The target was an ATP-cone domain-containing protein from Clostridiaceae.

Target sequence: MEMAKVIVIKDNQVIEAFNKMTLLGSIKEAFESTGRSYSKELLDMLTNETINKLNLIGTELYTEDIYHATTDALDENGYDEEALTYKEQHQKDR

Starting nanobody, numbered sequentially along its chain: QVQLQESGGGLVQAGGSLRLSCAASGSVTSDNIMGWYRQAPGKQREFVAISYDGETFYAGSVKGRFTISRDNAKNTVYLQMNSLEPEDTAVYYCNVGIQKEHYWGQGTQVTVSA

Predicted complex (target, then binder):
Amino acid sequence: MEMAKVIVIKDNQVIEAFNKMTLLGSIKEAFESTGRSYSKELLDMLTNETINKLNLIGTELYTEDIYHATTDALDENGYDEEALTYKEQHQKDR
Amino acid sequence: QVQLQESGGGLVQAGGSLRLSCAASGSVTSDNIMGWYRQAPGKQREFVAISYDGETFYAGSVKGRFTISRDNAKNTVYLQMNSLEPEDTAVYYCNVGIQKEHYWGQGTQVTVSA
Repeated sequence: MEMAKVIVIKDNQVIEAFNKMTLLGSIKEAFESTGRSYSKELLDMLTNETINKLNLIGTELYTEDIYHATTDALDENGYDEEALTYKEQHQKDR
Repeated sequence: QVQLQESGGGLVQAGGSLRLSCAASGSVTSDNIMGWYRQAPGKQREFVAISYDGETFYAGSVKGRFTISRDNAKNTVYLQMNSLEPEDTAVYYCNVGIQKEHYWGQGTQVTVSA
């Protein structure tokens, strides 16, 4: 099921469309960086849980909202190392 | 390459209206983001109104006063600005977002006098 149309307000005030596959790719990168094996089903589940958290916020998201929701989904599912790696990949200067 | 041609800015008294236009040339489709941003002197640029795949989004400060519309056949986006206030004074920029690429117009000055 597709998420409703959602925009992301970037740090430079430029608007981009939310993209589920971009989110999935960022989660995949965290697993690839730590070296933990993963399945497509795992990535889909984590992505969907992150989207569920984002749906509670609304259709106009800041980049920080996405980072926090993704980190929370990873932490809540026992992927603490991936959550830390994800934070490092997305908390750096723009 | 996308080229943007803006028009419609000017000077207007508070309470007045203006309509901005931005025509895009090049490879733009209806599901690309088109919209308006503004930058007042000494302030950071902020989004004003966005048209994205049949949906519209507005900054809170302009909701109910500004209306974005889009003519996909002409690749043109419009911003109808009603009930203008002095704080709406800024340079207004058209933007087209294609994936992660952003294309900007030259900007058009809108000045709202008290």

All structures and effects on binding described here were computed predictions, not measurements.

In the first trial, G97L in the binder's CDR3 was predicted to strengthen binding. Glycine had made no steady contact, whereas leucine lay against target E16, probably covering the nonpolar stem of that side chain. Binder Q44 and H102 also gained hydrogen bonds to the target backbone at D11 and I15, respectively, and binder Y52 reached target I7. This design became the current lead.

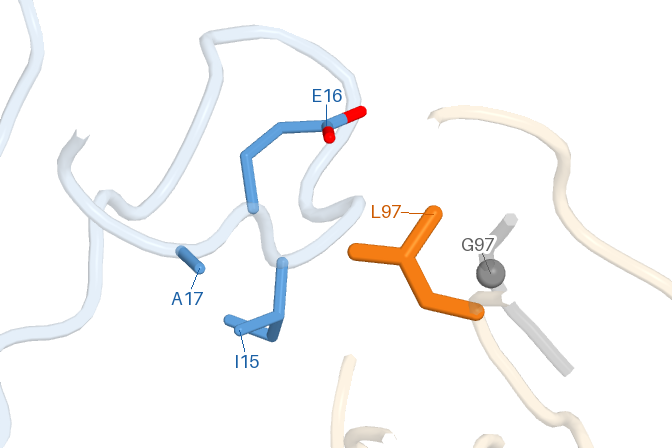
G97L near target I15, E16 and A17, with the old side chain gray, the new one orange and target residues blue. Dashes in these pictures mark polar contacts in a single prediction; only those that persist from model to model count as bonds in the text.

With I33Y in CDR1 and F57I in CDR2, the binder was predicted to grip the target far worse. I33 had touched target I15 and A17, and F57 had covered target I7, T59 and E60. The mutant could not be placed reliably, so crowding at 33 and loss of the ring at 57 both remained possible causes. Neither mutation was kept.

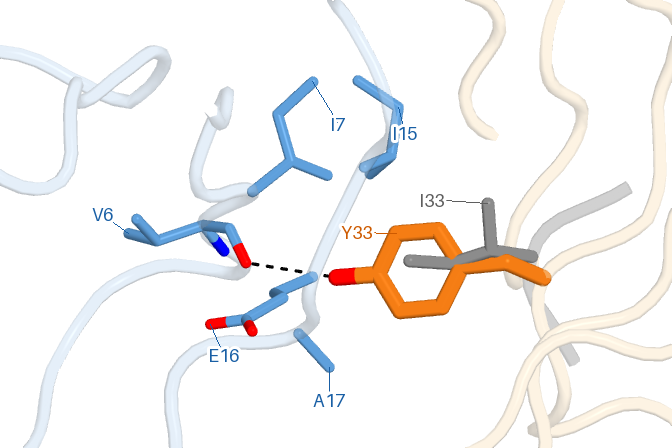
I33Y near target I15, E16 and A17.

Introduced into the current lead, E55Q and F57W in CDR2 produced a predicted gain in binding. Q55 retained contact with target K5, hydrogen-bonded to its backbone and reached target A4. W57 kept the phenylalanine's partners, added target K5 and formed hydrogen bonds with target T59, including its backbone. Tryptophan offers a broader ring and an NH donor, which plausibly suited this partly polar patch, although the trial did not separate the mutations. Both were carried forward.

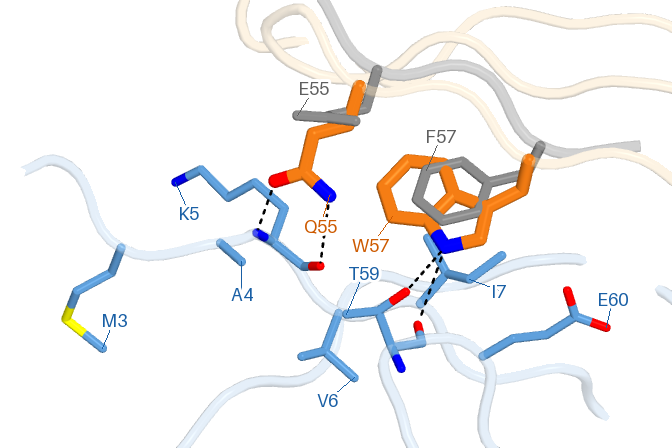
E55Q and F57W near target A4, K5, I7, T59 and E60.

The pair I33M and W57M was predicted to weaken binding and was discarded. M33 preserved the contacts with target I15 and A17. M57, however, touched only target V6 and E60, giving up K5, I7 and the hydrogen bonds to T59. Binder framework contacts with target I9, Q13 and I15 also thinned. The pattern suggested that a flexible chain was a poor substitute for the flat ring.

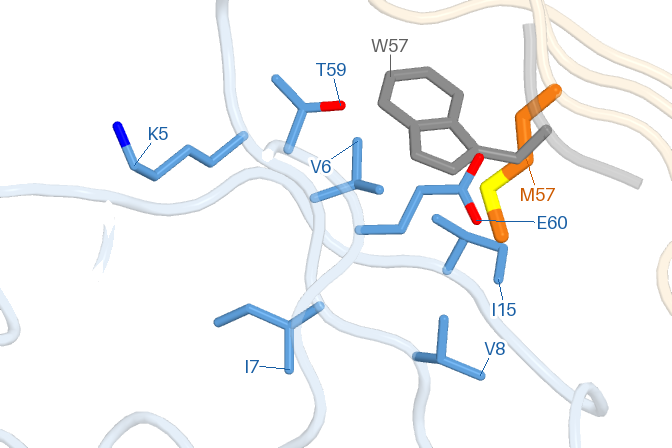
W57M near target K5, V6, I7, T59 and E60.

With W57L alone, the binder was expected to hold the target far less well, and the current lead stood. No dependable bound arrangement emerged. Leucine is hydrophobic but has neither tryptophan's reach nor its side-chain donor, so nonpolar character alone was apparently insufficient beside target K5, I7, T59 and E60.

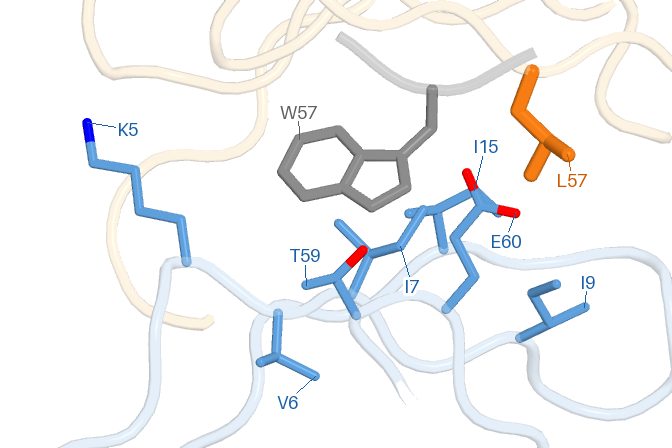
W57L near target K5, I7, T59 and E60.

Made together in CDR2, I50V and Y52W produced a gain in computed binding. I50 had rested against target I15, while the shorter valine only grazed I7 and I15. W52 kept the tyrosine's contacts with target K5 and A17 and added I7. The larger ring may have covered this nonpolar surface better, perhaps with valine making room, but neither mutation was tested alone. Both entered the current lead.

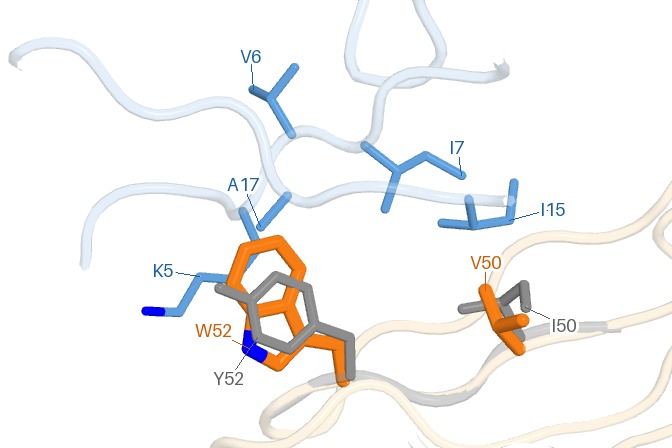
I50V and Y52W near target K5, I7, I15 and A17.

D53I and Y58S, also in CDR2, weakened predicted binding and were dropped. D53 had lain against target K5 but close to the like-charged E2. Isoleucine removed that possible repulsion, yet scarcely reached K5 and could not attract its positive charge. Binder position 58 only brushed target E60 before and after, while binder L97 lost target E16. These losses may have outweighed any electrostatic relief.

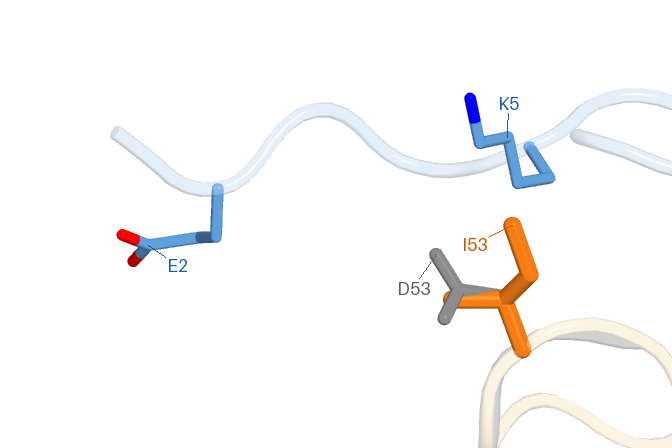
D53I near target E2 and K5.

With N32D in CDR1 and W57F, the modelled binder gripped the target worse, so neither was retained. Position 32 made no steady contact in either form. F57 still met target K5, I7, T59 and E60 but lacked the hydrogen bonds to T59, and binder H102 lost its bond to target E16. New contacts from binder F47 and V50 apparently did not compensate.

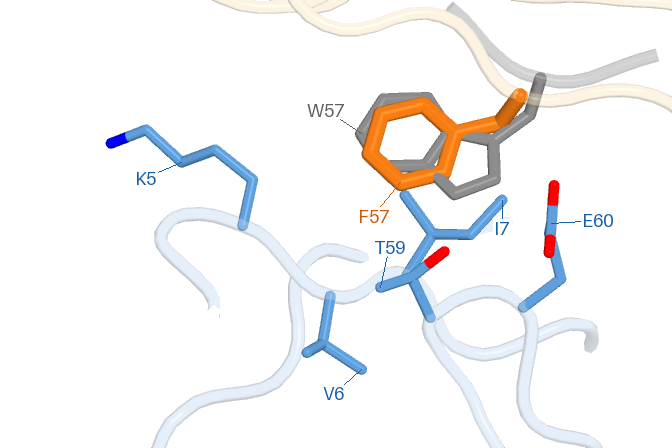
W57F near target K5, I7, T59 and E60.

Introduced into the current lead, W52H and W57L produced a large predicted loss in binding and were rejected. Both tryptophans had contacted target K5 and I7, and the smaller replacements yielded no credible complex. Because W57L had already been severely damaging alone, the trial said little about histidine at 52.

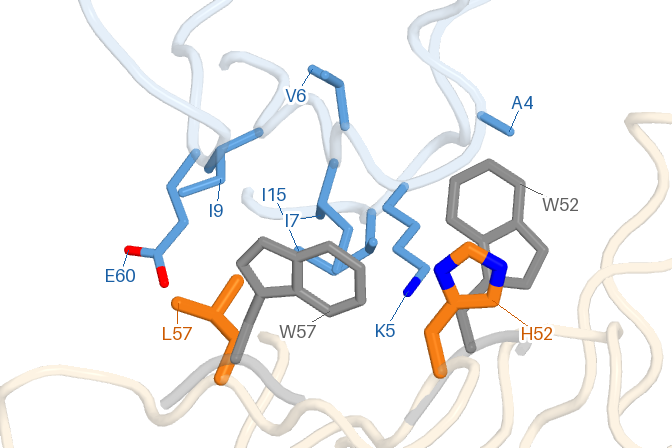
W52H and W57L near target K5, I7, I15 and E60.

Q55N and Y58V were predicted to weaken binding and were set aside. Asparagine has glutamine's amide on a chain one carbon shorter, and it lost the contacts with target A4 and K5, including the backbone hydrogen bond. V58 lost only a marginal contact with target E60. Insufficient reach at 55 was the likelier explanation, though an effect of valine could not be excluded.

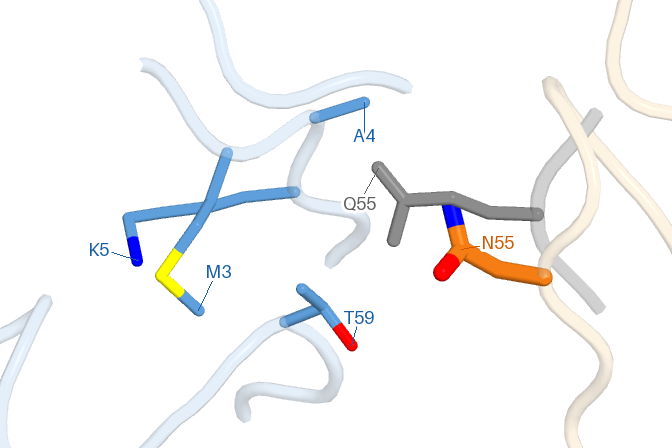
Q55N near target M3, A4 and K5.

With W57F by itself, the binder was predicted to grip worse, and tryptophan stayed. Phenylalanine touched the same target residues, and binder F47 gained target I7, but the hydrogen bonds to target T59 vanished, as did that between binder H102 and target E16. This isolated comparison suggested that an aromatic ring preserved the fit, while tryptophan's hydrogen bonding added to it.

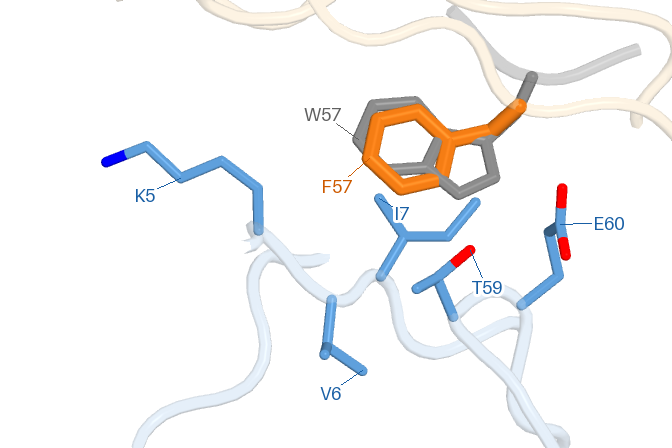
W57F beside target K5, V6, I7, T59 and E60.

Placed in the current lead, D53W and W57Q caused a large loss in predicted binding and were not kept. The mutant had no trustworthy placement from which to read contacts. Glutamine can donate hydrogen bonds, but presumably could not replace a broad ring against target I7 and its neighbours. Added bulk at 53, beside target K5, may also have mattered.

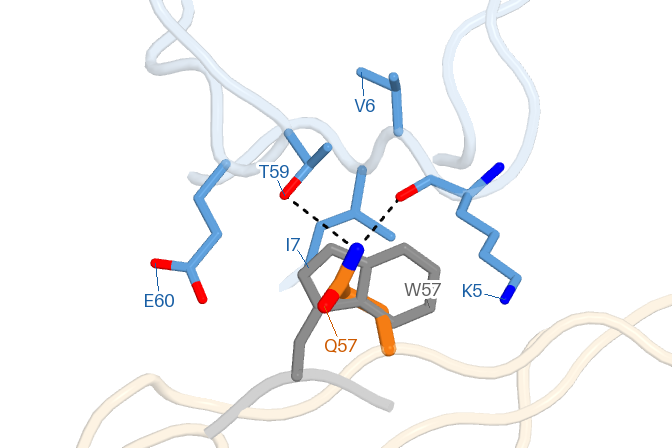
W57Q near target K5, I7, T59 and E60.

D53E with W57Q was predicted to weaken binding greatly, leaving the current lead unchanged. Again the bound arrangement was unresolved, even though position 53 kept its negative charge this time. A similar result with such different residues at 53 pointed toward the shared W57Q, without isolating it.

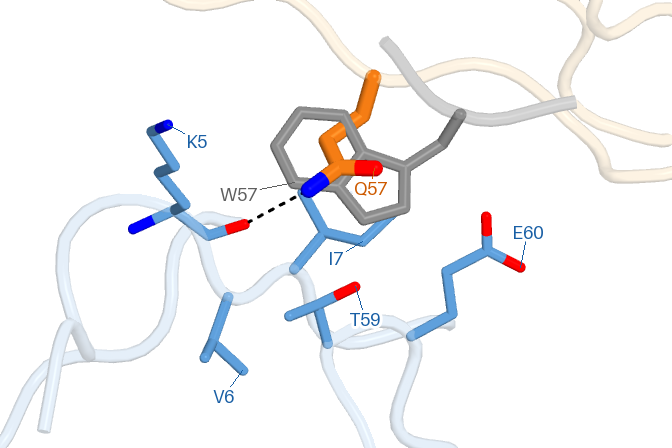
W57Q beside target K5, V6, I7, T59 and E60.

With Q55D and W57F, the binder's computed grip was worse, and the pair was discarded. The shorter aspartate only skimmed target K5 despite their opposite charges, losing the backbone hydrogen bond and the contact with target A4. F57 again lacked the bonds to target T59. The backbone of binder Y58 gained a hydrogen bond to target E60, but target E16 lost its contact with binder L97 and its bond to H102.

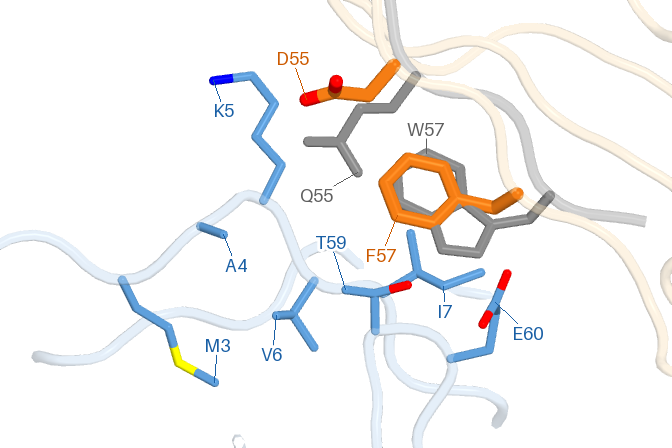
Q55D and W57F near target A4, K5, I7, T59 and E60.

Introduced into the current lead, W57F and L97I produced a predicted loss in binding and were not adopted. Isoleucine, which branches closer to the backbone than leucine, touched target I15 instead of E16, while binder I33 lost I15. The hydrogen bonds to target T59 and E16 disappeared as with W57F alone, so the separate effect of L97I remained uncertain.

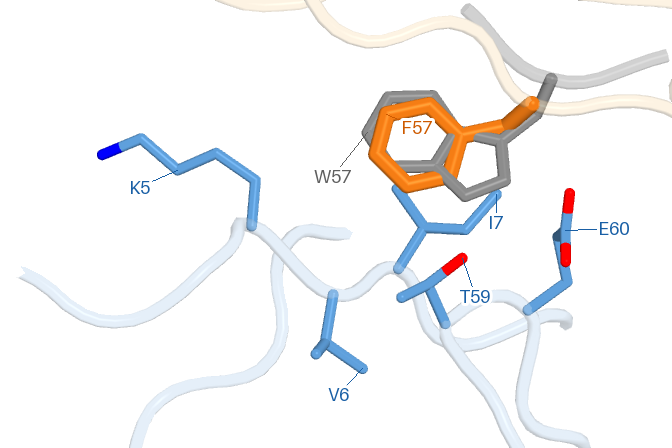
W57F among target K5, I7, T59 and E60.

V50R and Q55Y, both in CDR2, were predicted to weaken binding greatly, and neither was kept. V50 had lightly touched target I7 and I15, while Q55 had met target A4 and K5 and hydrogen-bonded to the K5 backbone. The mutant gave no reliable bound structure, so its contacts could not explain the loss. A long, charged arginine may have fitted poorly beside two nonpolar isoleucines, and tyrosine may not have reproduced glutamine's hydrogen bond, but the trial did not separate these effects.

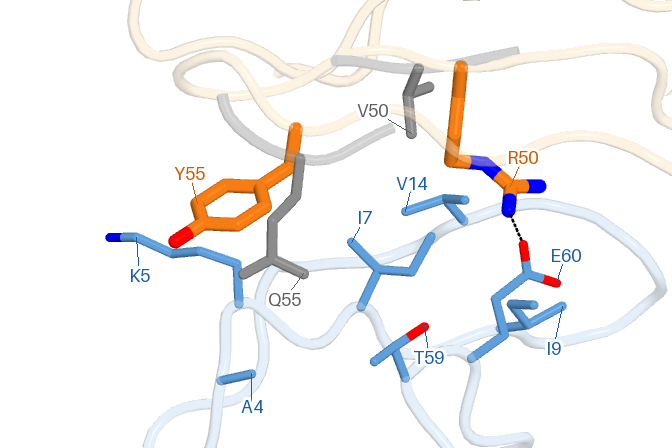
V50R and Q55Y near target A4, K5, I7, I9 and V14.

The best design overall came from the sixth trial and carried I50V, Y52W, E55Q, F57W and G97L. It was predicted to bind far better than the starting nanobody, although its interface was modelled with only moderate confidence.

Final sequence: QVQLQESGGGLVQAGGSLRLSCAASGSVTSDNIMGWYRQAPGKQREFVAVSWDGQTWYAGSVKGRFTISRDNAKNTVYLQMNSLEPEDTAVYYCNVLIQKEHYWGQGTQVTVSA

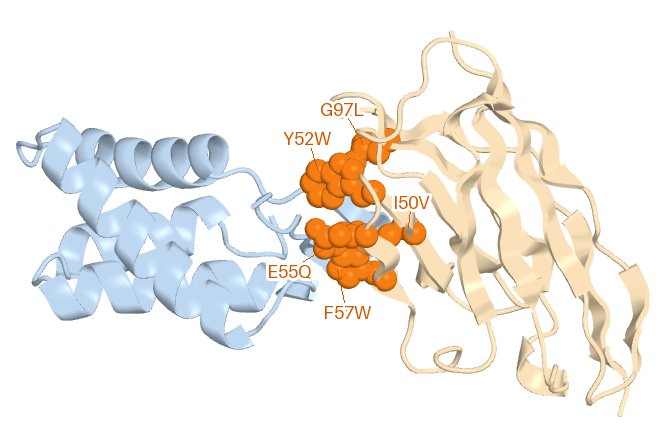
The whole final complex, with the target pale blue, the binder pale orange and side chains that differ from the start as orange spheres.

The predictions favored broad aromatic side chains in CDR2 over target K5 and I7. The clearest preference was tryptophan at binder position 57, which combined that coverage with hydrogen bonds to target T59. Tryptophan at 52, paired with valine at 50, extended the coverage to target A17. At 55, the favored residue was glutamine, long enough to reach the backbone of target K5, and at 97 it was leucine, lying against target E16.

Unchanged binder residues completed the modelled interface. I33, Y37 and F47 supplied nonpolar surface around target I15, Y37 and H102 hydrogen-bonded to its backbone, and H102 also bonded to target E16. Binder D31 formed a salt bridge with target K5, which binder D53 also touched.

Above all, the predictions argued against replacing W57: designs with phenylalanine or methionine there fared worse, and those with leucine, isoleucine or glutamine far worse. Shorter side chains or tyrosine at 55, arginine at 50, isoleucine at 53 and tyrosine at 33 were also disfavored, although each was tested only alongside another mutation.